# Changes to a nanobody modelled against ArsD

The target was the arsenical resistance operon trans-acting repressor ArsD from Moorella.

Target sequence: MAKVKVEIYDYPSSGGGCGCGCGGGAAMTTAAIKKQVGELQQQLEEKFAGQAEAVYIDLRAVPRDQVPSELRALTNGPYPAPLVVVDGTPRYAGDIPCEEIIKEVGNILA

Starting nanobody, numbered sequentially rather than by an antibody scheme: EVQLVESGGGLVQAGGSLRLSCVASGIILRLHSVAWYRQPPGNERDWVATIIYERTFYADSVKGRFTVSRDNAKNTLYLQMNSLEPEDTATYYCWDANNEIWGQGTLVTVSS

Co-folded model of the target and the binder:
Amino acid sequence: MAKVKVEIYDYPSSGGGCGCGCGGGAAMTTAAIKKQVGELQQQLEEKFAGQAEAVYIDLRAVPRDQVPSELRALTNGPYPAPLVVVDGTPRYAGDIPCEEIIKEVGNILA
Amino acid sequence: EVQLVESGGGLVQAGGSLRLSCVASGIILRLHSVAWYRQPPGNERDWVATIIYERTFYADSVKGRFTVSRDNAKNTLYLQMNSLEPEDTATYYCWDANNEIWGQGTLVTVSS
Repeated sequence: MAKVKVEIYDYPSSGGGCGCGCGGGAAMTTAAIKKQVGELQQQLEEKFAGQAEAVYIDLRAVPRDQVPSELRALTNGPYPAPLVVVDGTPRYAGDIPCEEIIKEVGNILA
Repeated sequence: EVQLVESGGGLVQAGGSLRLSCVASGIILRLHSVAWYRQPPGNERDWVATIIYERTFYADSVKGRFTVSRDNAKNTLYLQMNSLEPEDTATYYCWDANNEIWGQGTLVTVSS
């Protein structure tokens, strides 16, 4: 019973700085990411009942120089958090577009 | 309350093996980014190994000798240490990045 996996990678900043309101295309805050992952998890369960899951992943557990190349655009820049990986393929950065993700998951499960 | 409790440390001869455990409560370890660190006497904590979801990562100094794993049913993180060297002597800690919580540590002493 393999599930379709949606991995949402975050690299929380320890320093302050301009978060929201610095202009378009800014990274989501960690709080916003976690909230949106919860929403996505609920929608995936409603539509696919245990056939898909979304997982929040904090990359601070890996030293920066050990991060795989496909994730370095997030940890080293320039891609804004989060990086969304659908079924092993990086798809989105800086947003969690729940409608599009659910559509992709549905296509994979079809 | 989130707690991480390490165990399995002890005295072992060089070339020997030891398995450390980190039992978690208050979280589901499979859903967290968790790591092993070690602090040699008189030094800073050094990263050892990480398990994130289904991926594992290792410091160069332990690659091929140490294996990190997780038993989801027991909510427990493991570090299997083989071919131990005196330089592996340290207090070993598990760490949950999501909550920024450390365990209390377990001491490993490798004698020559």

All structures and binding effects here were predicted by a model, and none is an experimental finding.

## Trial 1: V34I and T56I

The binder's V34, in CDR1, only grazed target A61, and T56, in CDR2, made no lasting contact. Following V34I and T56I, the target was predicted to be bound better, and this design became the running best. Neither isoleucine added a contact, although binder L31 now rested against target V55. Any benefit was probably indirect and could not be assigned to either change.

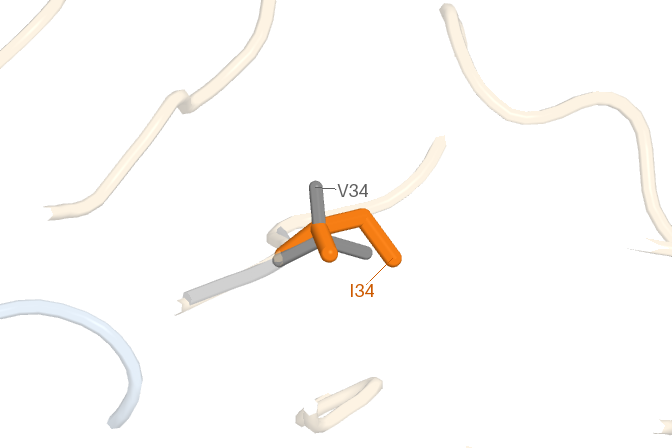
V34I, with no target residue near enough to draw; close-ups show old side chains in gray, new ones in orange and target residues in blue. In every panel, a dashed line is a polar contact in that particular model; some don't hold up in repeat predictions, and the text doesn't count them.

## Trial 2: S33H and E54S

Binder S33 (CDR1) lay against target D58 and hydrogen-bonded to its backbone, while E54 (CDR2) formed a salt bridge with target K5. Versus the running best, S33H with E54S was predicted to bind far worse. The model could not place the binder reliably. Crowding by histidine or loss of the charge pair could have been responsible.

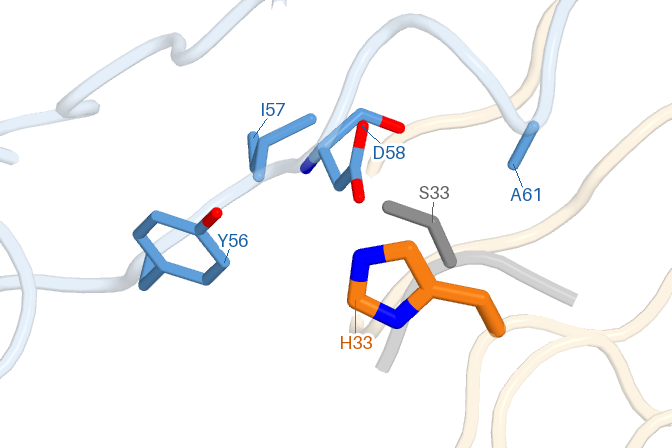
S33H beside target Y56, I57, D58 and A61.

## Trial 3: S33K and T50I

Like S33, binder T50 (CDR2) hydrogen-bonded to the target's backbone, at A61, and it also touched V62. Carrying S33K and T50I, the nanobody was probably a far weaker binder. Its position became uncertain, perhaps because two small, closely fitted hydroxyl side chains were replaced at once.

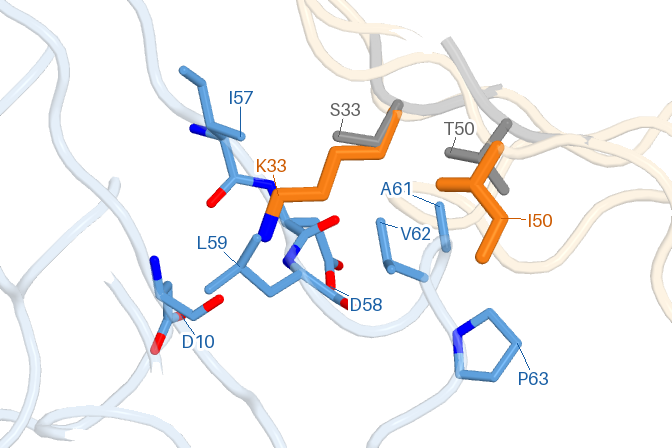
S33K and T50I overlaid on the earlier pose, near target D58, A61 and V62.

## Trial 4: S33R and R55M

Binder S33 met target D58, and R55 (CDR2) formed a salt bridge with target E70. Our model estimated that S33R with R55M greatly diminished binding. No dependable arrangement emerged. Arginine might seem a natural partner for D58, but it may have been too long here, and methionine could not replace the salt bridge.

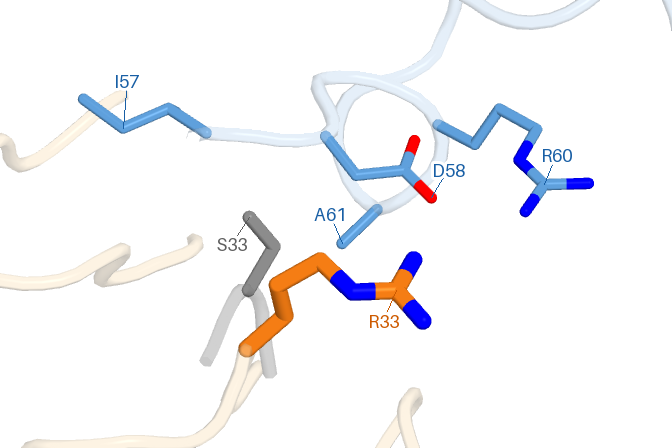
S33R beside target I57, D58, R60 and A61.

## Trial 5: Y53D

Binder Y53 (CDR2) lay across the target's strand residues K5, E7, E53, V55 and I57, hydrogen-bonding to E53. Swapping in Y53D left a far weaker predicted binder, with no trustworthy placement. Aspartate probably covered too little of this surface and brought negative charge near two glutamates.

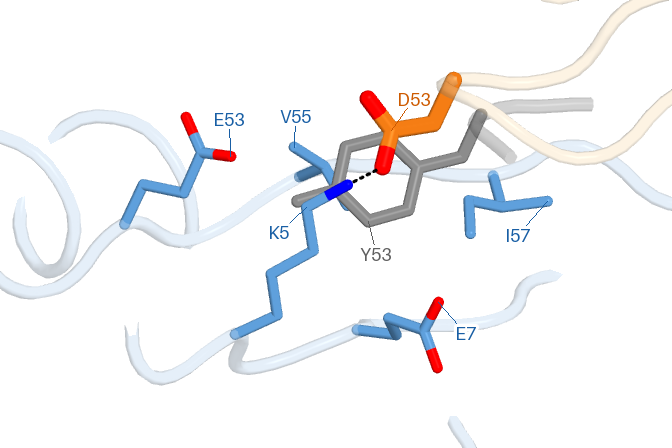
Y53D beside target K5, E7, E53, V55 and I57.

## Trial 6: F57H and A97N

Binder F57 (CDR2) rested on target V62 and P68. A97 (CDR3) touched target D58 and A61, and its backbone hydrogen-bonded to R60. Following F57H and A97N, predicted binding was far worse, and the complex was poorly defined. Both changes put polar groups where nonpolar side chains had fitted, so either could have been costly.

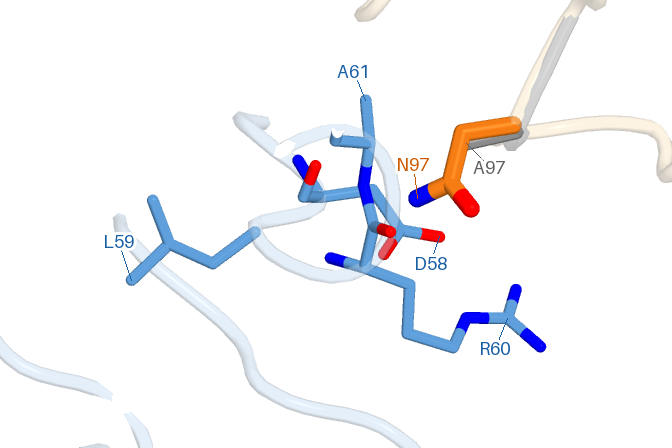
A97N overlaid on the earlier pose, near target D58, L59, R60 and A61.

## Trial 7: E54S

This change alone removed the binder glutamate that paired with target K5. Versus the running best, E54S was predicted to bind far worse, with no reliable docking. Short, neutral serine presumably could not hold the lysine. This change could therefore have accounted for trial 2 by itself.

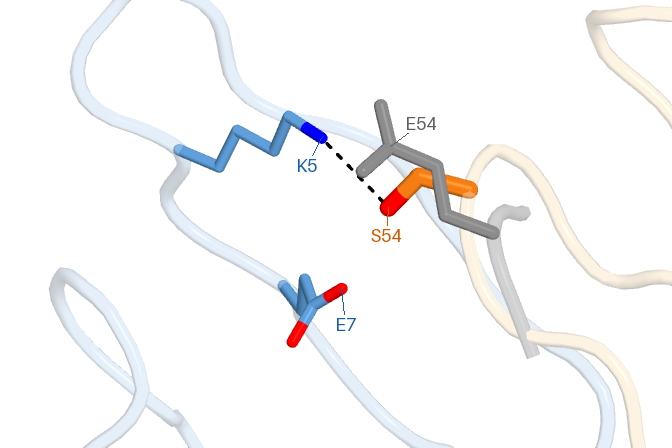
E54S beside target K5 and E7.

## Trial 8: Y53H and F57H

Binder Y53 covered the target's strands, and F57 covered target V62 and P68. Carrying Y53H and F57H, the nanobody was expected to be a far weaker binder. The model settled on no convincing complex. Histidine kept a ring at both positions, but was probably too polar or small for at least one.

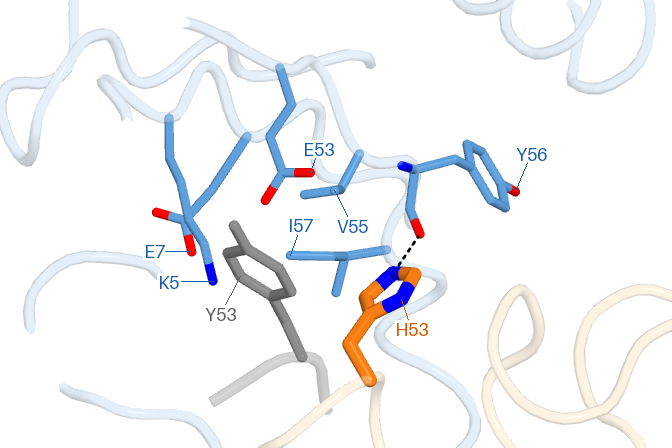
Y53H beside target K5, E7, E53, V55 and I57.

## Trial 9: Y53W and N98Y

Binder Y53 hydrogen-bonded to target E53, while N98 (CDR3) only brushed target K34, Y56 and D58. Our model estimated that Y53W with N98Y sharply diminished binding, leaving the orientation unresolved. Tryptophan lacked the tyrosine hydroxyl, and either enlarged side chain may have been hard to accommodate.

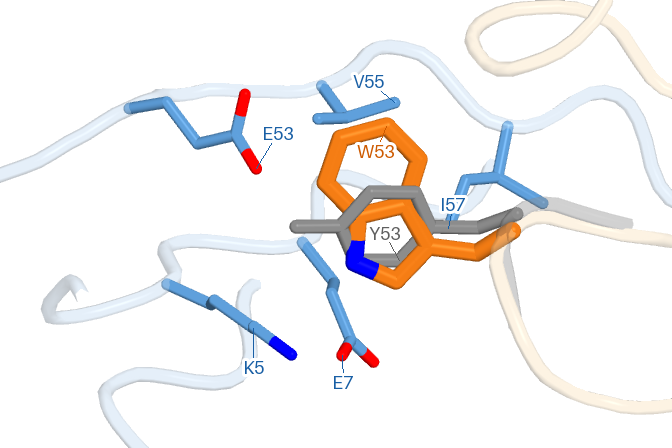
Y53W overlaid on the earlier pose, near target K5, E7, E53, V55 and I57.

## Trial 10: R30E and S33Y

Binder R30 (CDR1) formed a salt bridge with target E53, and S33 sat against target D58. Swapping in R30E and S33Y gave a far weaker predicted binder that could not be positioned with confidence. The charge reversal probably turned attraction into repulsion, while tyrosine added considerable bulk.

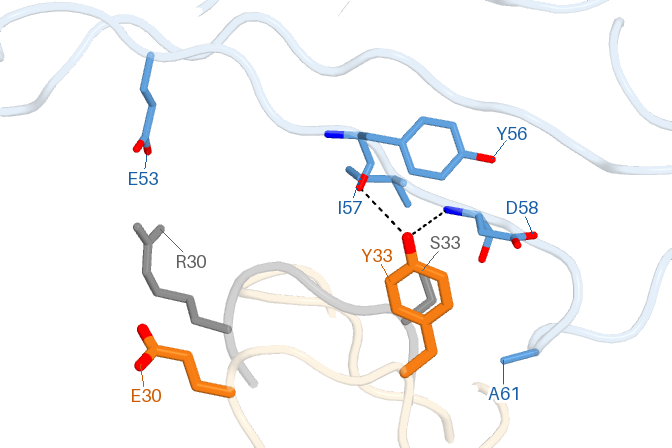
R30E and S33Y with target E53, Y56, I57, D58 and A61.

## Trial 11: S33F

Here the binder serine bonded to the backbone of target D58 was replaced alone. Following S33F, predicted binding was far worse, and no credible complex formed. This isolated the position, suggesting that it needed a small side chain, a hydrogen-bonding group, or both.

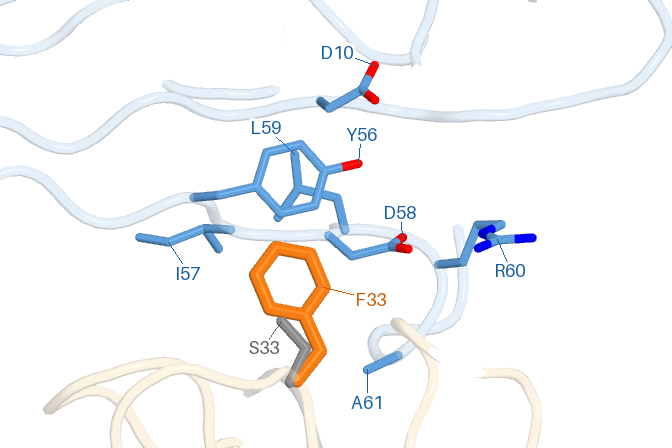
S33F overlaid on the earlier pose, near target I57, D58, R60 and A61.

## Trial 12: S33N and I52V

Binder S33 contacted target D58, and I52 (CDR2) nestled against target I57 and V62. Versus the running best, S33N with I52V was predicted to bind worse. Asparagine kept the backbone hydrogen bond, but valine no longer reached V62.

Elsewhere, binder W47 and R55 gained hydrogen bonds to target A61 and Y9, respectively, and binder F57 reached target L59. However, binder R30, L31 and Y53 lost their respective contacts with target E53, V55 and E7. The binder seemed to have shifted, giving up more than it gained.

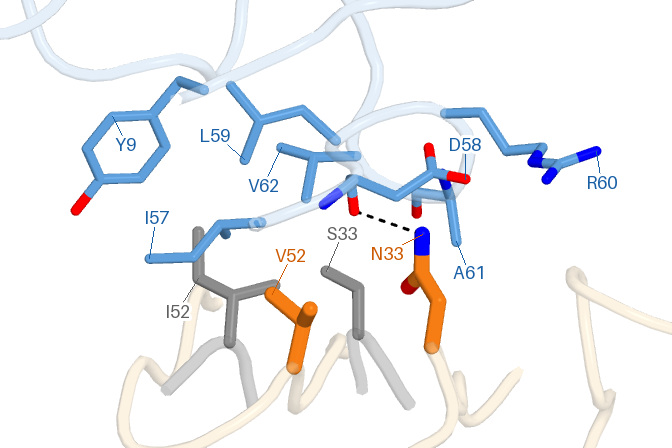
I52V and S33N with target Y9, I57, D58, A61 and V62.

## Trial 13: T50E

Binder T50 fitted against target A61 and V62, bonding to the A61 backbone. Carrying T50E, the nanobody was probably a far weaker binder, and its placement was unreliable. Glutamate likely forced a longer, charged group into a snug site while removing the hydroxyl.

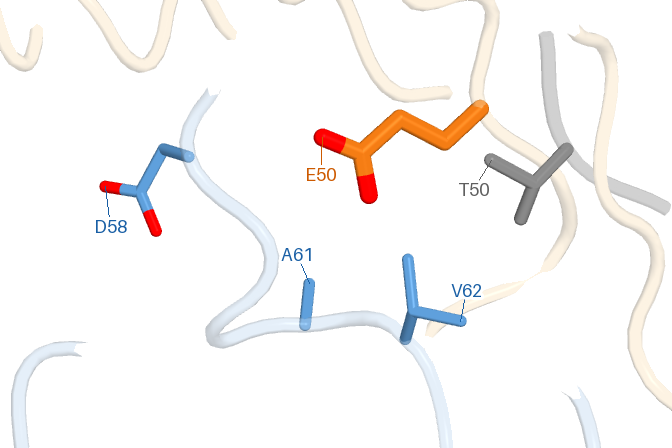
T50E beside target D58, A61 and V62.

## Trial 14: S33W and W95V

Binder S33 adjoined target D58, and W95 (CDR3) leaned on target R60. Our model estimated that S33W with W95V greatly diminished binding, and it found no dependable fit. Tryptophan probably crowded position 33 as phenylalanine may have done, so the cost of W95V remained unknown.

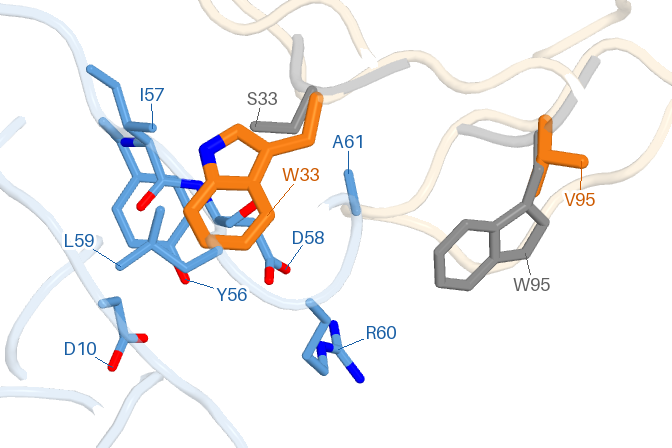
S33W and W95V overlaid on the earlier pose, near target D58, R60 and A61.

## Trial 15: H32S

Binder H32 (CDR1) had no persistent contact with the target. Swapping in H32S gave a stronger predicted binder, which became the running best. Serine made no steady contact either, but binder A97 now rested against target R60, and N98 hydrogen-bonded to target K34. The smaller residue may have let CDR3 settle closer.

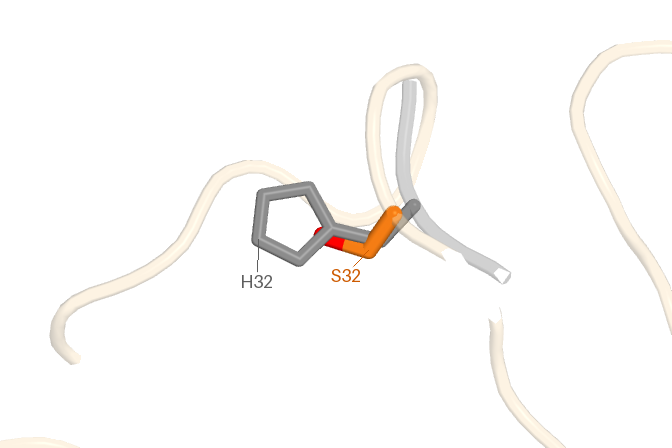
H32S, with no target residue near enough to draw.

## Trial 16: T50I and Y53A

Binder T50 bonded to the backbone of target A61, and Y53 spanned the target's strands. Following T50I and Y53A, predicted binding was far worse, with the binder's location in doubt. Both hydroxyls and the tyrosine ring were gone, and any of these losses could have mattered.

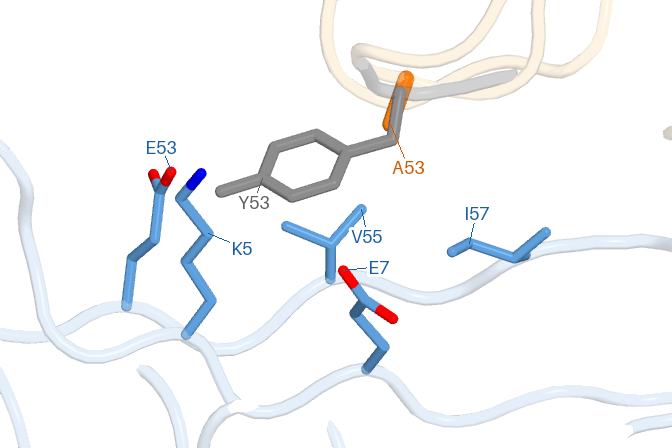
Y53A overlaid on the earlier pose, near target K5, E7, E53, V55 and I57.

## Trial 17: I52F and F57L

Binder I52 touched target I57 and V62, and binder F57 touched target V62 and P68. Versus the running best, I52F with F57L was predicted to bind better, and both changes were carried forward. F52 kept the old contacts and added target Y9 and L59, while L57 preserved those with V62 and P68. Binder S33 fitted less closely against target D58 but kept its hydrogen bond. Fuller coverage of this hydrophobic patch was a likely reason, although neither change was tested alone.

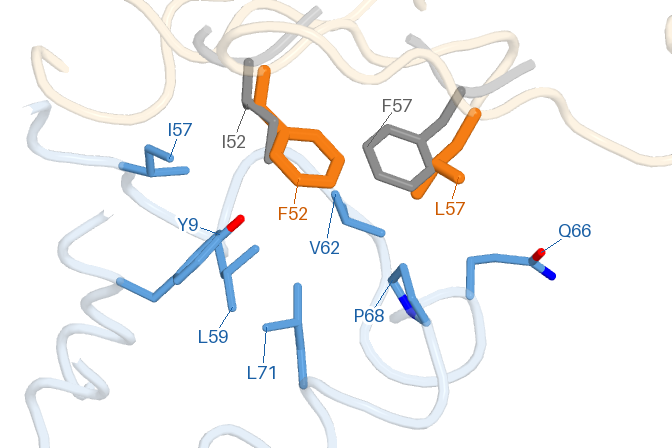
I52F and F57L with target Y9, I57, L59, V62 and P68.

## Trial 18: I34K

Binder I34 made only glancing contact with target A61. Carrying I34K, the nanobody was expected to be a far weaker binder. The lysine still grazed A61. Binder N98 lost its hydrogen bond to target K34, while binder S33 and A97 gained contact with target D58, and E100 with target R60. These shifts hardly explained so large a drop. This position usually faces a nanobody's core, where a charge could have disturbed CDR1.

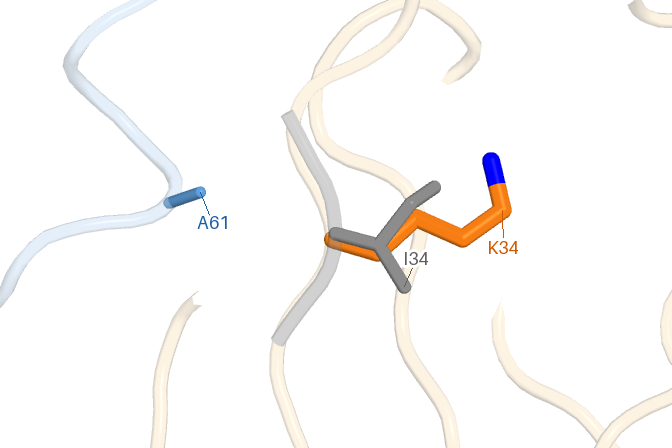
I34K beside target A61.

## Trial 19: Y53D and E100R

Binder Y53 covered the target's strands, and E100 (CDR3) formed a salt bridge with target R60. Our model estimated that Y53D with E100R greatly diminished binding. D53 paired with target K5 and touched I57, but sat near the like-charged E7, while R100 merely skimmed target S14 and R60. Binder R30 lost its salt bridge and E54 loosened against K5. The new charge pair and a hydrogen bond from binder N98 to target D58 apparently could not compensate.

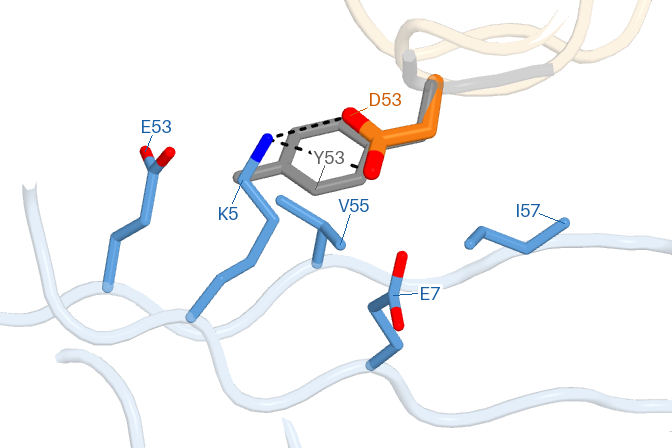
Y53D beside target K5, E7, E53, V55 and I57.

## The final design

The best design came from trial 17 and carried H32S, V34I, I52F, T56I and F57L. It had a confidently modelled interface and was predicted to bind far better than the starting nanobody.

Final sequence: EVQLVESGGGLVQAGGSLRLSCVASGIILRLSSIAWYRQPPGNERDWVATIFYERILYADSVKGRFTVSRDNAKNTLYLQMNSLEPEDTATYYCWDANNEIWGQGTLVTVSS

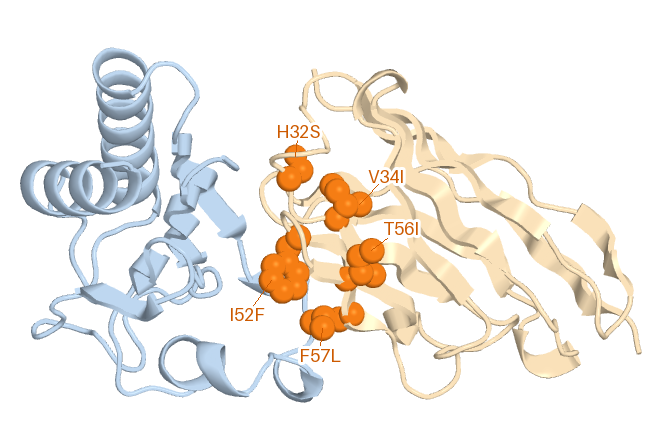
The final complex, with the target pale blue, the binder pale orange and side chains that differ from the start as orange spheres.

## What this target wants from a binder

The predictions favored hydrophobic coverage of target Y9, I57, L59, V62 and P68, best supplied by binder F52 and L57 together. They also favored small hydroxyl residues, S33 and T50, against the target backbone at D58 and A61, and tyrosine at binder position 53 across the strands.

Complementary charges surrounded these contacts. Binder E54 with target K5 had the clearest support. Binder R30, R55 and E100 paired with target E53, E70 and R60, respectively, but were never changed alone. Binder W47 against target P63 and Q66, and W95, A97 and N98 in CDR3, completed the modelled interface. Away from close contact, serine was favored over histidine at binder position 32.

The predictions argued against bulk at binder position 33, glutamate at 50, aspartate at 53, loss of the acid at 54 and lysine at 34.